Designing a minibinder against an Aeromonas caviae phage tail protein

Our target is a phage tail protein from Aeromonas caviae, or possibly one domain of it: MNTLALYFSATTGGFYDHRIHQTIPDDAKLLSDDEYHKKLSELSIGSMNNAYTGEIEYLLINAIAEADHQIFIIKPAVDGGYAKPDHIKMLADWQRYRYELVLMQESPGWPESPQWPQQPEAII

We start from this 84-residue minibinder: SEEEEKREFAENVREKAKEFLEENYGDRLSEEDMEFLAERAKERAERLFESGIPESLRKQFQDEALEALLNAMVKIFEKLGFLR

Modelled complex:
């Protein structure tokens, strides 16, 4: 909602509010709520993409760390030949999941709409 | 239901975003601008949910990543002259 009666000038590319700005360009037009949000989004899209990338990279690092933890727990038993049959599959699922996580940056929609692989069942 | 879980997650994110903005930027942002930014955070939460993000990472977003996202959004507002 735009209760400040914001104006937009195509000449300057800027937003104006009489309570903040002493003078407003002659070509400035009062924005409706929809126009305000649209213009704000257009002007900020690059900065928003940077913020989304940082957010998702943080979450991705944590997801990979969890996969590493599960593999660390399961793999010695599988390699040693004493793992339960279900755990052999569980190890393979976590290894595949980790690989898919590493490749997420190449998936469609990155970083605004990432496509998360399905997380396997955790042993702990 | 899954749709219910999405709504609850997204609304919780919006509420936490609003609390963070009020506490840290209440003297520089209008109520309307805080609502606008909180709604953007809610929309991001909805997209993350739809992307298949694991439940544990939803909580990490809410508890750990959201504040950094909001600070970045406020920086955009600062660049555009909306802070007082």
């Amino acid at each position: 909602m735009n209760t400040l009666a914001l104006y937009f000038s195509a000449t300057t590319g800027g937003f104006y509010d009489h309570r903040i700005h002493q003078t407003i360009p002659d070509d400035a037009k009062l924005l409706s709520d929809d126009e305000y949000h649209k213009k704000l989004s257009e002007l900020s899209i690059g900065s928003m993409n940077n913020a989304y990338t940082g957010e998702i990279e943080y979450l991705l690092i944590n997801a990979i760390a969890e996969a590493d933890h599960q593999i660390f727990i399961i793999k010695p038993a599988v390699d040693g030949g004493y793992a339960k049959p279900d755990h052999i599959k569980m190890l393979a699922d976590w290894q595949r999941y980790r690989y898919e996580l590493v490749l997420m940056q190449e998936s469609p929609g990155w970083p605004e709409s990432p496509q998360w692989p399905q997380q396997p069942e955790a042993i702990i | 239901s899954e749709e219910e879980e999405k709504r609850e997650f997204a609304e919780n994110v919006r509420e936490k975003a609003k609390e963070f903005l009020e506490e840290n930027y209440g003297d520089r942002l209008s109520e309307e601008d805080m609502e606008f930014l909180a709604e953007r955070a809610k929309e991001r939460a909805e997209r993350l949910f739809e992307s298949g993000i694991p439940e544990s990472l939803r909580k990490q977003f809410q508890d750990e990543a959201l504040e950094a996202l909001l600070n970045a959004m406020v920086k955009i507002f600062e660049k555009l002259g909306f802070l007082r």

Every structure here is predicted, and every verdict on binding is computed from those models rather than measured.

We begin with the binder substitution P54K, and predicted recognition of the target is poorer than in the parent, our best design so far. P54 sits in the loop between binder helices 2 and 3, resting against target W116 and Q119. With a flexible, charged lysine replacing that rigid ring, the binder cannot be placed reliably.

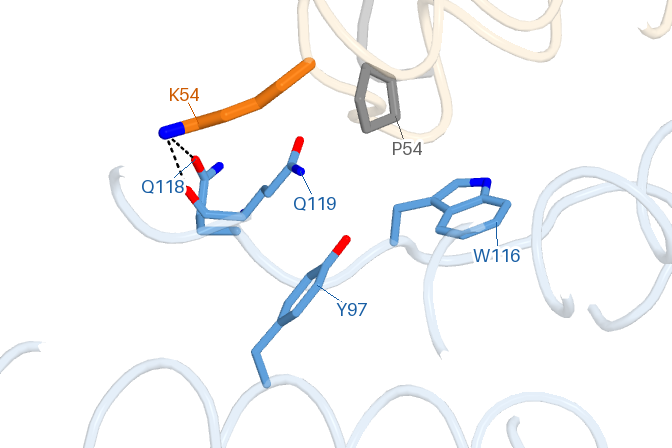
P54K near target Y97, W116, Q118 and Q119, with the old side chain gray, the new one orange and target residues blue. Each close-up shows one of several predicted models, with close polar atoms joined by dashes; some don't hold up in repeat predictions, and the text doesn't count them.

Against the target, the P54V variant is predicted to perform worse than the parent. Valine is small and nonpolar, yet the bound arrangement is again uncertain. We can infer that proline offers more than a greasy surface, perhaps by holding the loop in shape.

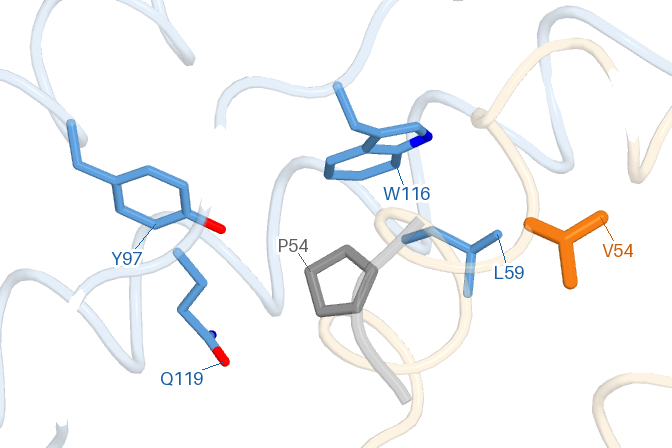
P54V laid onto the parent's pose, near target L59, Y97, W116 and Q119.

For this binder, F36V is binding-neutral in the prediction. The phenylalanine on helix 2 leans on target L40, while the shorter valine finds no lasting partner. That contact seems dispensable, but a tie leaves the parent unchanged.

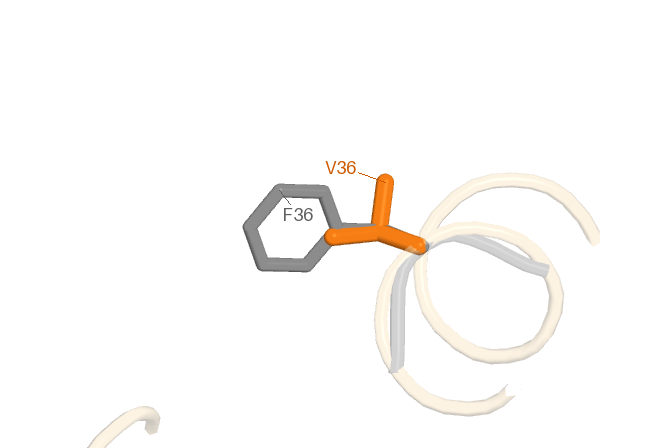
F36V, with the parent laid onto the new pose and no target residue near enough to draw.

In the L48A/A72S variant, modelled recognition is poorer than in the parent. Binder L48, on helix 2, only grazes target E55 and I56, and A72, on helix 3, grazes target A51. Changing both leaves no dependable model of the complex. Lost nonpolar packing may be responsible, though we cannot say at which position.

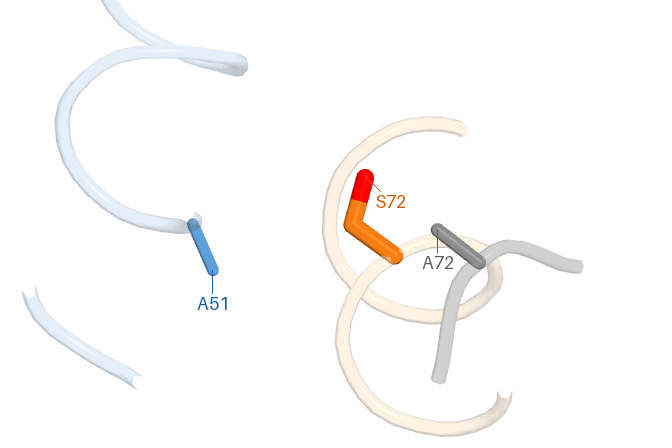
The A72S substitution of L48A/A72S, beside target A51.

The I53A variant is expected to perform better against the target than the parent. This loop residue lies against target W116 as either isoleucine or alanine, but its surroundings change. Binder L48 now meets target L59, binder A65 meets target Y58, and binder S56 hydrogen-bonds to target Q119. Meanwhile binder P54 leaves target W116, and binder R44 loses its bond to the backbone of target E112. The smaller side chain plausibly lets the binder settle more comfortably. We carry I53A forward.

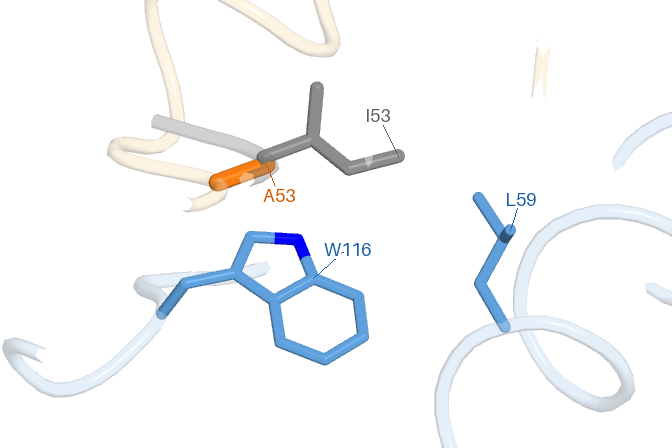
I53A beside target L59 and W116.

In this new parent, P54I greatly hinders predicted binding. The proline still rests on target Q119, and with isoleucine no convincing placement emerges. Charged and nonpolar replacements alike fare poorly, which points again toward proline's constraint on the backbone.

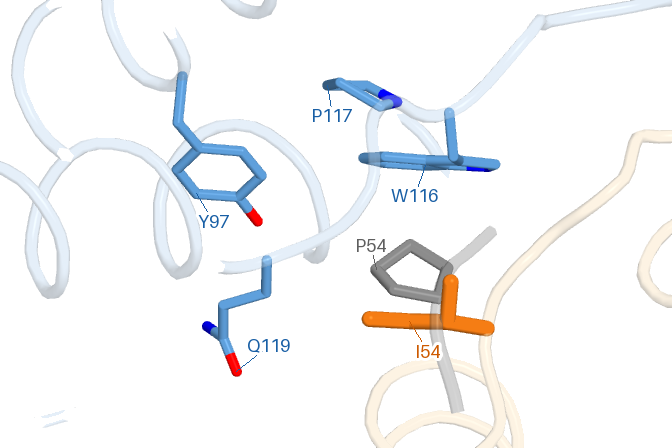
P54I among target Y97, W116, P117 and Q119.

With R44K, computed recognition of the target improves over the parent. The arginine on helix 2 lies against target Y52 and E55, forming a salt bridge with the latter. Lysine keeps the tyrosine contact, gives up the bridge and hydrogen-bonds to target N49. Binder R47, A65 and L80 pick up target Y52, E55 and L43, respectively, while some helix 3 contacts with target E55, Y58 and L59 fall away. The overall fit apparently matters more than the salt bridge, and R44K joins the parent.

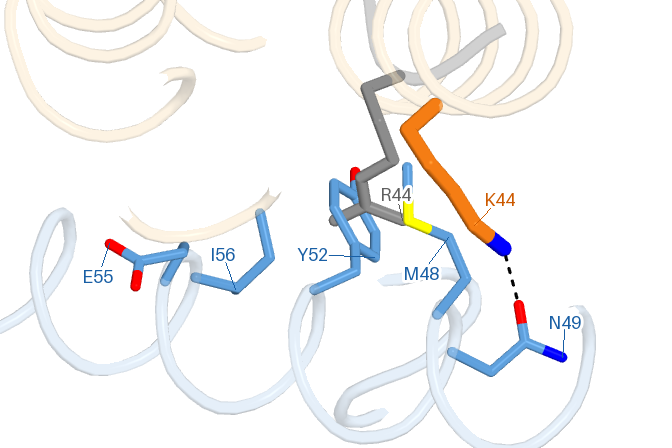
R44K with target M48, N49, Y52, E55 and I56.

Against the target, the K44L variant is modelled to perform on par with the parent. Leucine cannot hydrogen-bond to target N49, but it still covers target Y52. This suggests that the useful part of lysine is its hydrocarbon stem against the aromatic ring. We keep K44.

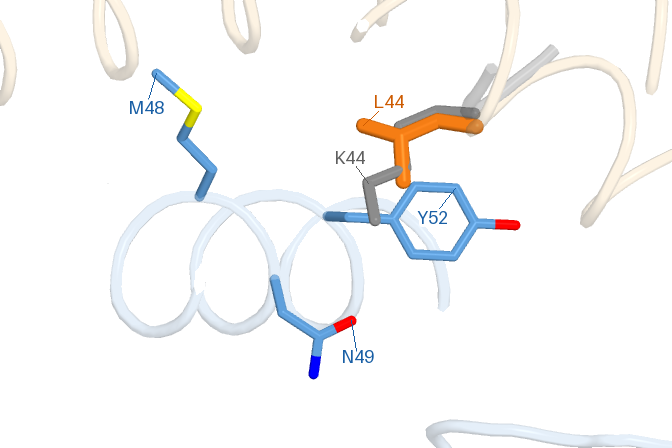
K44L beside target M48, N49 and Y52.

The substitution D33N is predicted to be binding-neutral. In this parent the helix 2 aspartate has no consistent partner, whereas asparagine hydrogen-bonds to target Y36. Such a bond may earn little because it replaces bonds to water, and D33 stays.

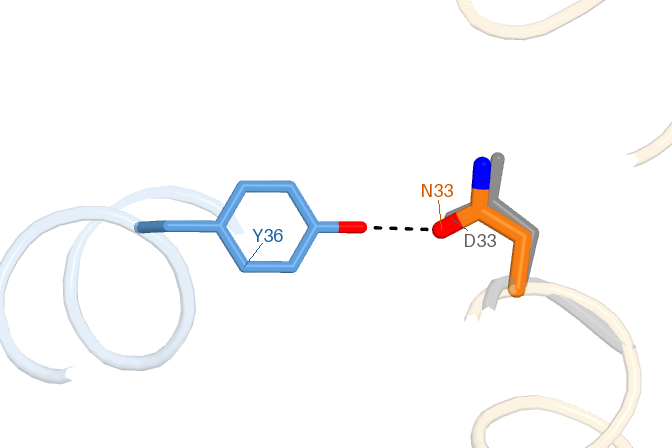
D33N near target Y36, with the parent laid onto the new pose.

In the E64G variant, predicted recognition equals that of the parent. Glycine removes the hydrogen bond from this helix 3 position to target Y58, while binder R47 gains one to target N49. Either the lost bond is worth little, or the new one compensates.

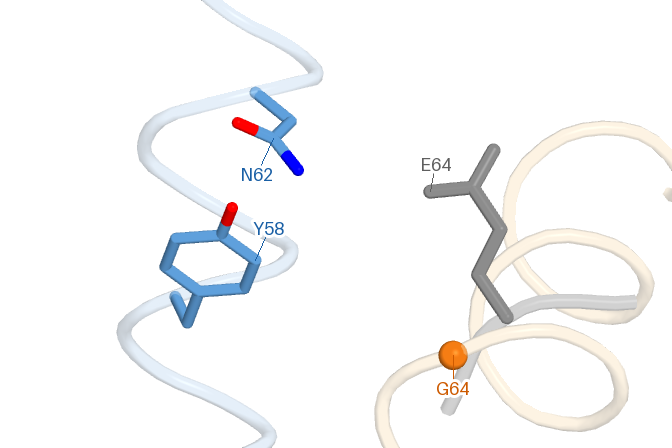
E64G beside target Y58 and N62.

The E64Q variant performs on par with the parent in the computation. Glutamine also lets go of target Y58, and binder R47 bonds to target N49 and the backbone of target E112. The negative charge here looks optional, though we retain E64.

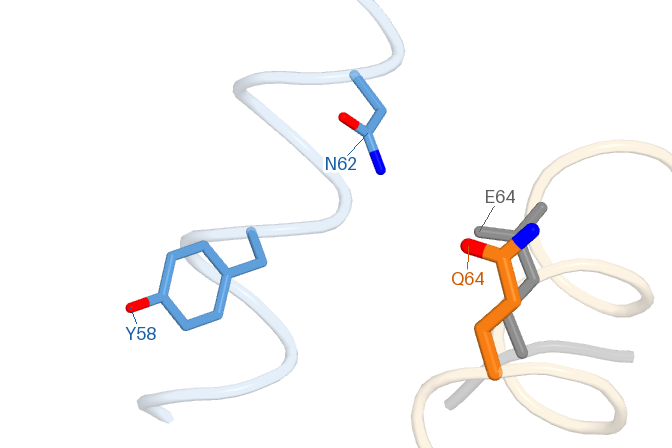
E64Q with target Y58 and N62.

For this binder, G52W/E64D severely hinders modelled binding. The loop glycine only brushes target W116, and tryptophan there hydrogen-bonds to target Q115. The shorter aspartate loses the bond to target Y58. Since E64G and E64Q tolerate that loss, we might suspect the bulky tryptophan of straining the loop, but neither substitution is tested alone.

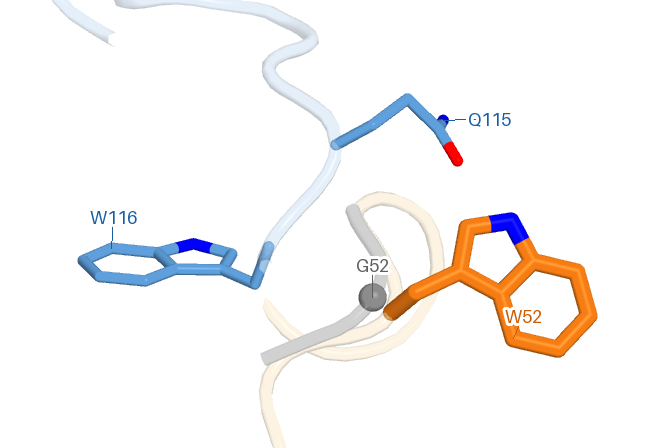
The G52W substitution of G52W/E64D, beside target Q115 and W116.

In the K44V/M73F variant, recognition is predicted to be poorer than in the parent. Valine still touches target Y52, and the phenylalanine on helix 3 keeps methionine's contact with target M48 while adding target A51. However, binder L69 shifts from target Y52 to E55, and binder A65 regains target Y58. That rearrangement may be the cost, though we cannot assign it to either substitution.

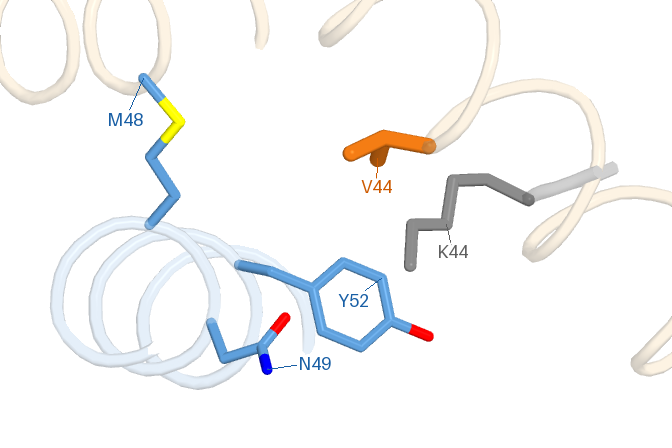
The K44V substitution of K44V/M73F, near target M48, N49 and Y52.

Against the target, the R40N/Q60L variant is computed to perform better than the parent. On helix 2, arginine lies against target M48, which asparagine scarcely reaches. On helix 3, glutamine's hydrogen bond to target N62 gives way to leucine nestled among target Y58, L59 and N62. Binder K44 also loses its bond to target N49. Covering that largely nonpolar patch with leucine is an appealing explanation, but the substitutions arrive together, and we carry both forward.

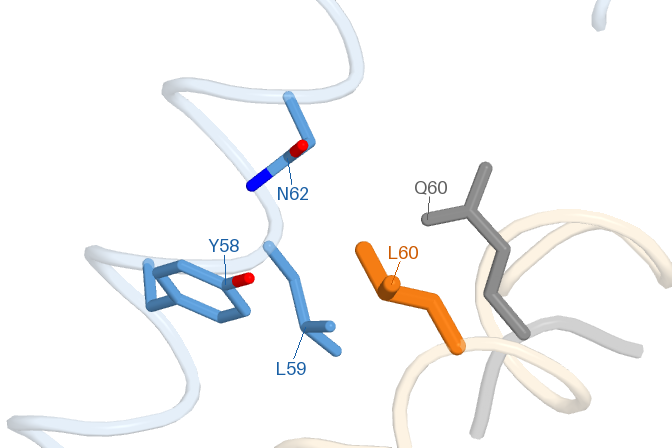
The Q60L substitution of R40N/Q60L, among target Y58, L59 and N62.

The pair R47V/L80I is expected to be binding-neutral. Valine on helix 2 largely gives up arginine's contact with target Y52. Isoleucine on helix 3 reaches target F15, L40 and S44, as well as leucine's partner L43. Other contacts come and go, with the backbone of binder L48 losing its bond to target Y52. Gains and losses may cancel, and the parent stands.

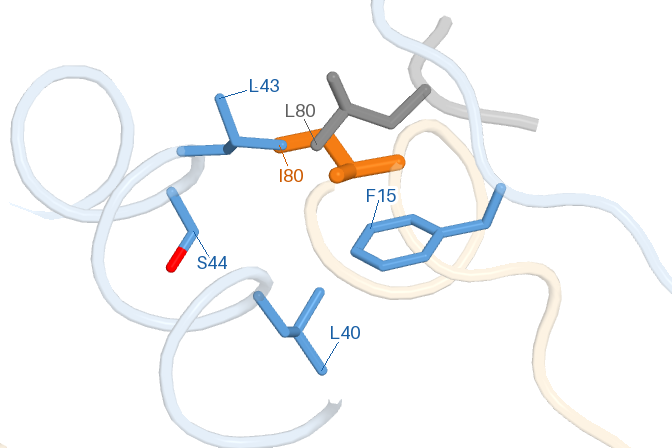
The L80I substitution of R47V/L80I, among target F15, L40, L43 and S44.

In the L69T variant, modelled recognition is far poorer than in the parent. This helix 3 leucine fits against target A51 and Y52, whereas the shorter, polar threonine merely skims target A51 and E55. The binder also loses hydrogen bonds to target Y36 and Y52 and a contact with target S44, despite gains at target M48 and E112. L69 looks like a hydrophobic anchor that helps seat the wider interface.

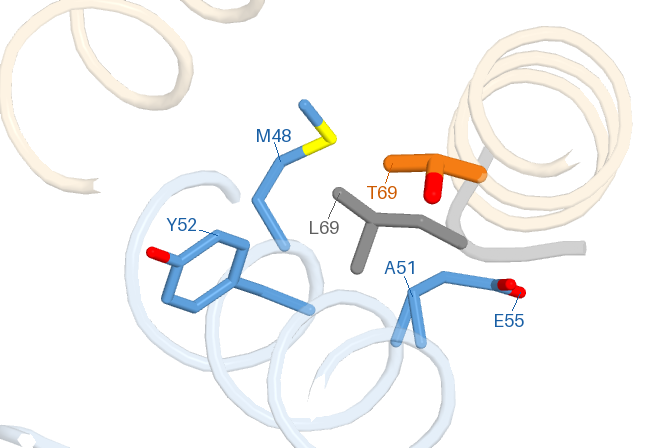
L69T with target M48, A51, Y52 and E55.

Made in the current parent, D33N is predicted to perform on par with it. This time aspartate holds the hydrogen bond to target Y36, and asparagine hardly makes contact. The bond has switched owners without changing the outcome, so it probably contributes little.

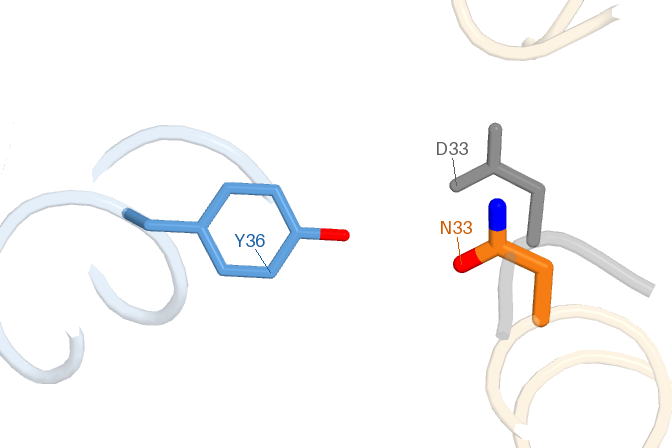
D33N beside target Y36.

For this binder, E5K is binding-neutral in the model. Neither side chain at this helix 1 position engages the target consistently, which probably explains why reversing the charge is tolerated. Binder K44 regains its bond to target N49 with no evident benefit.

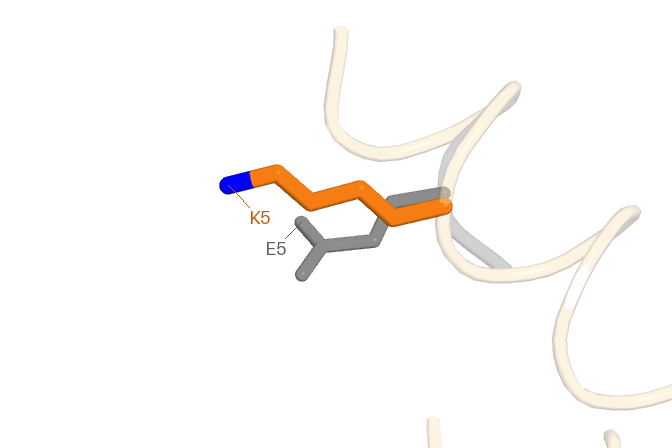
E5K, with no target residue near enough to draw.

Our best design is therefore R40N/R44K/I53A/Q60L, which has a confidently modelled interface and is predicted to bind far better than the starting design: SEEEEKREFAENVREKAKEFLEENYGDRLSEEDMEFLAENAKEKAERLFESGAPESLRKLFQDEALEALLNAMVKIFEKLGFLR

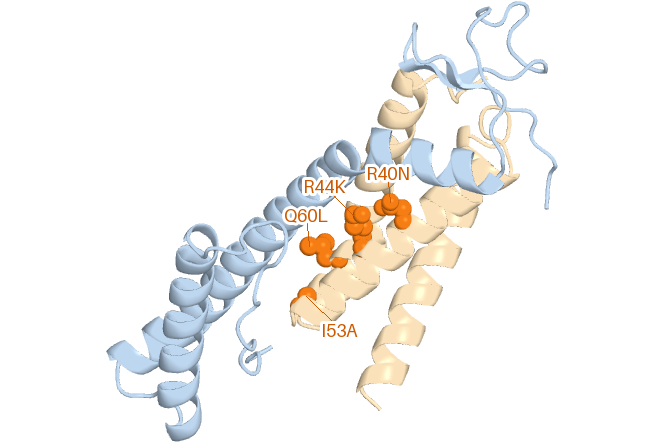
The whole final complex, with the target pale blue, the binder pale orange and side chains that differ from the start as orange spheres.

So what does this target want from a binder? The predictions favor nonpolar coverage of its helical surface. At the center, they favor leucine at binder position 69 against target A51 and Y52, with binder K44, R47 and F61 also gathered around that tyrosine. At binder position 44, lysine is preferred to arginine, and leucine does as well as lysine. To one side, binder L60 covers target Y58, L59 and N62, a choice supported only together with binder N40. To the other, binder M73, I76, F77, L80 and F82 form a hydrophobic face over target L40, L43, M48 and their neighbors, although their individual contributions remain untested.

Near target W116 and Q119, the predictions favor a compact binder loop, with alanine at 53, proline at 54 and probably glycine at 52, next to the backbone hydrogen bond from binder S51 to target W116.

The models are largely indifferent to the single substitutions tried at binder positions 5, 33, 36 and 64. They argue against replacing binder P54, against a small polar residue in place of binder L69 and, less certainly, against adding bulk to the loop. Overall, they appear to favor well-fitted packing and loop shape over any one side-chain hydrogen bond or salt bridge.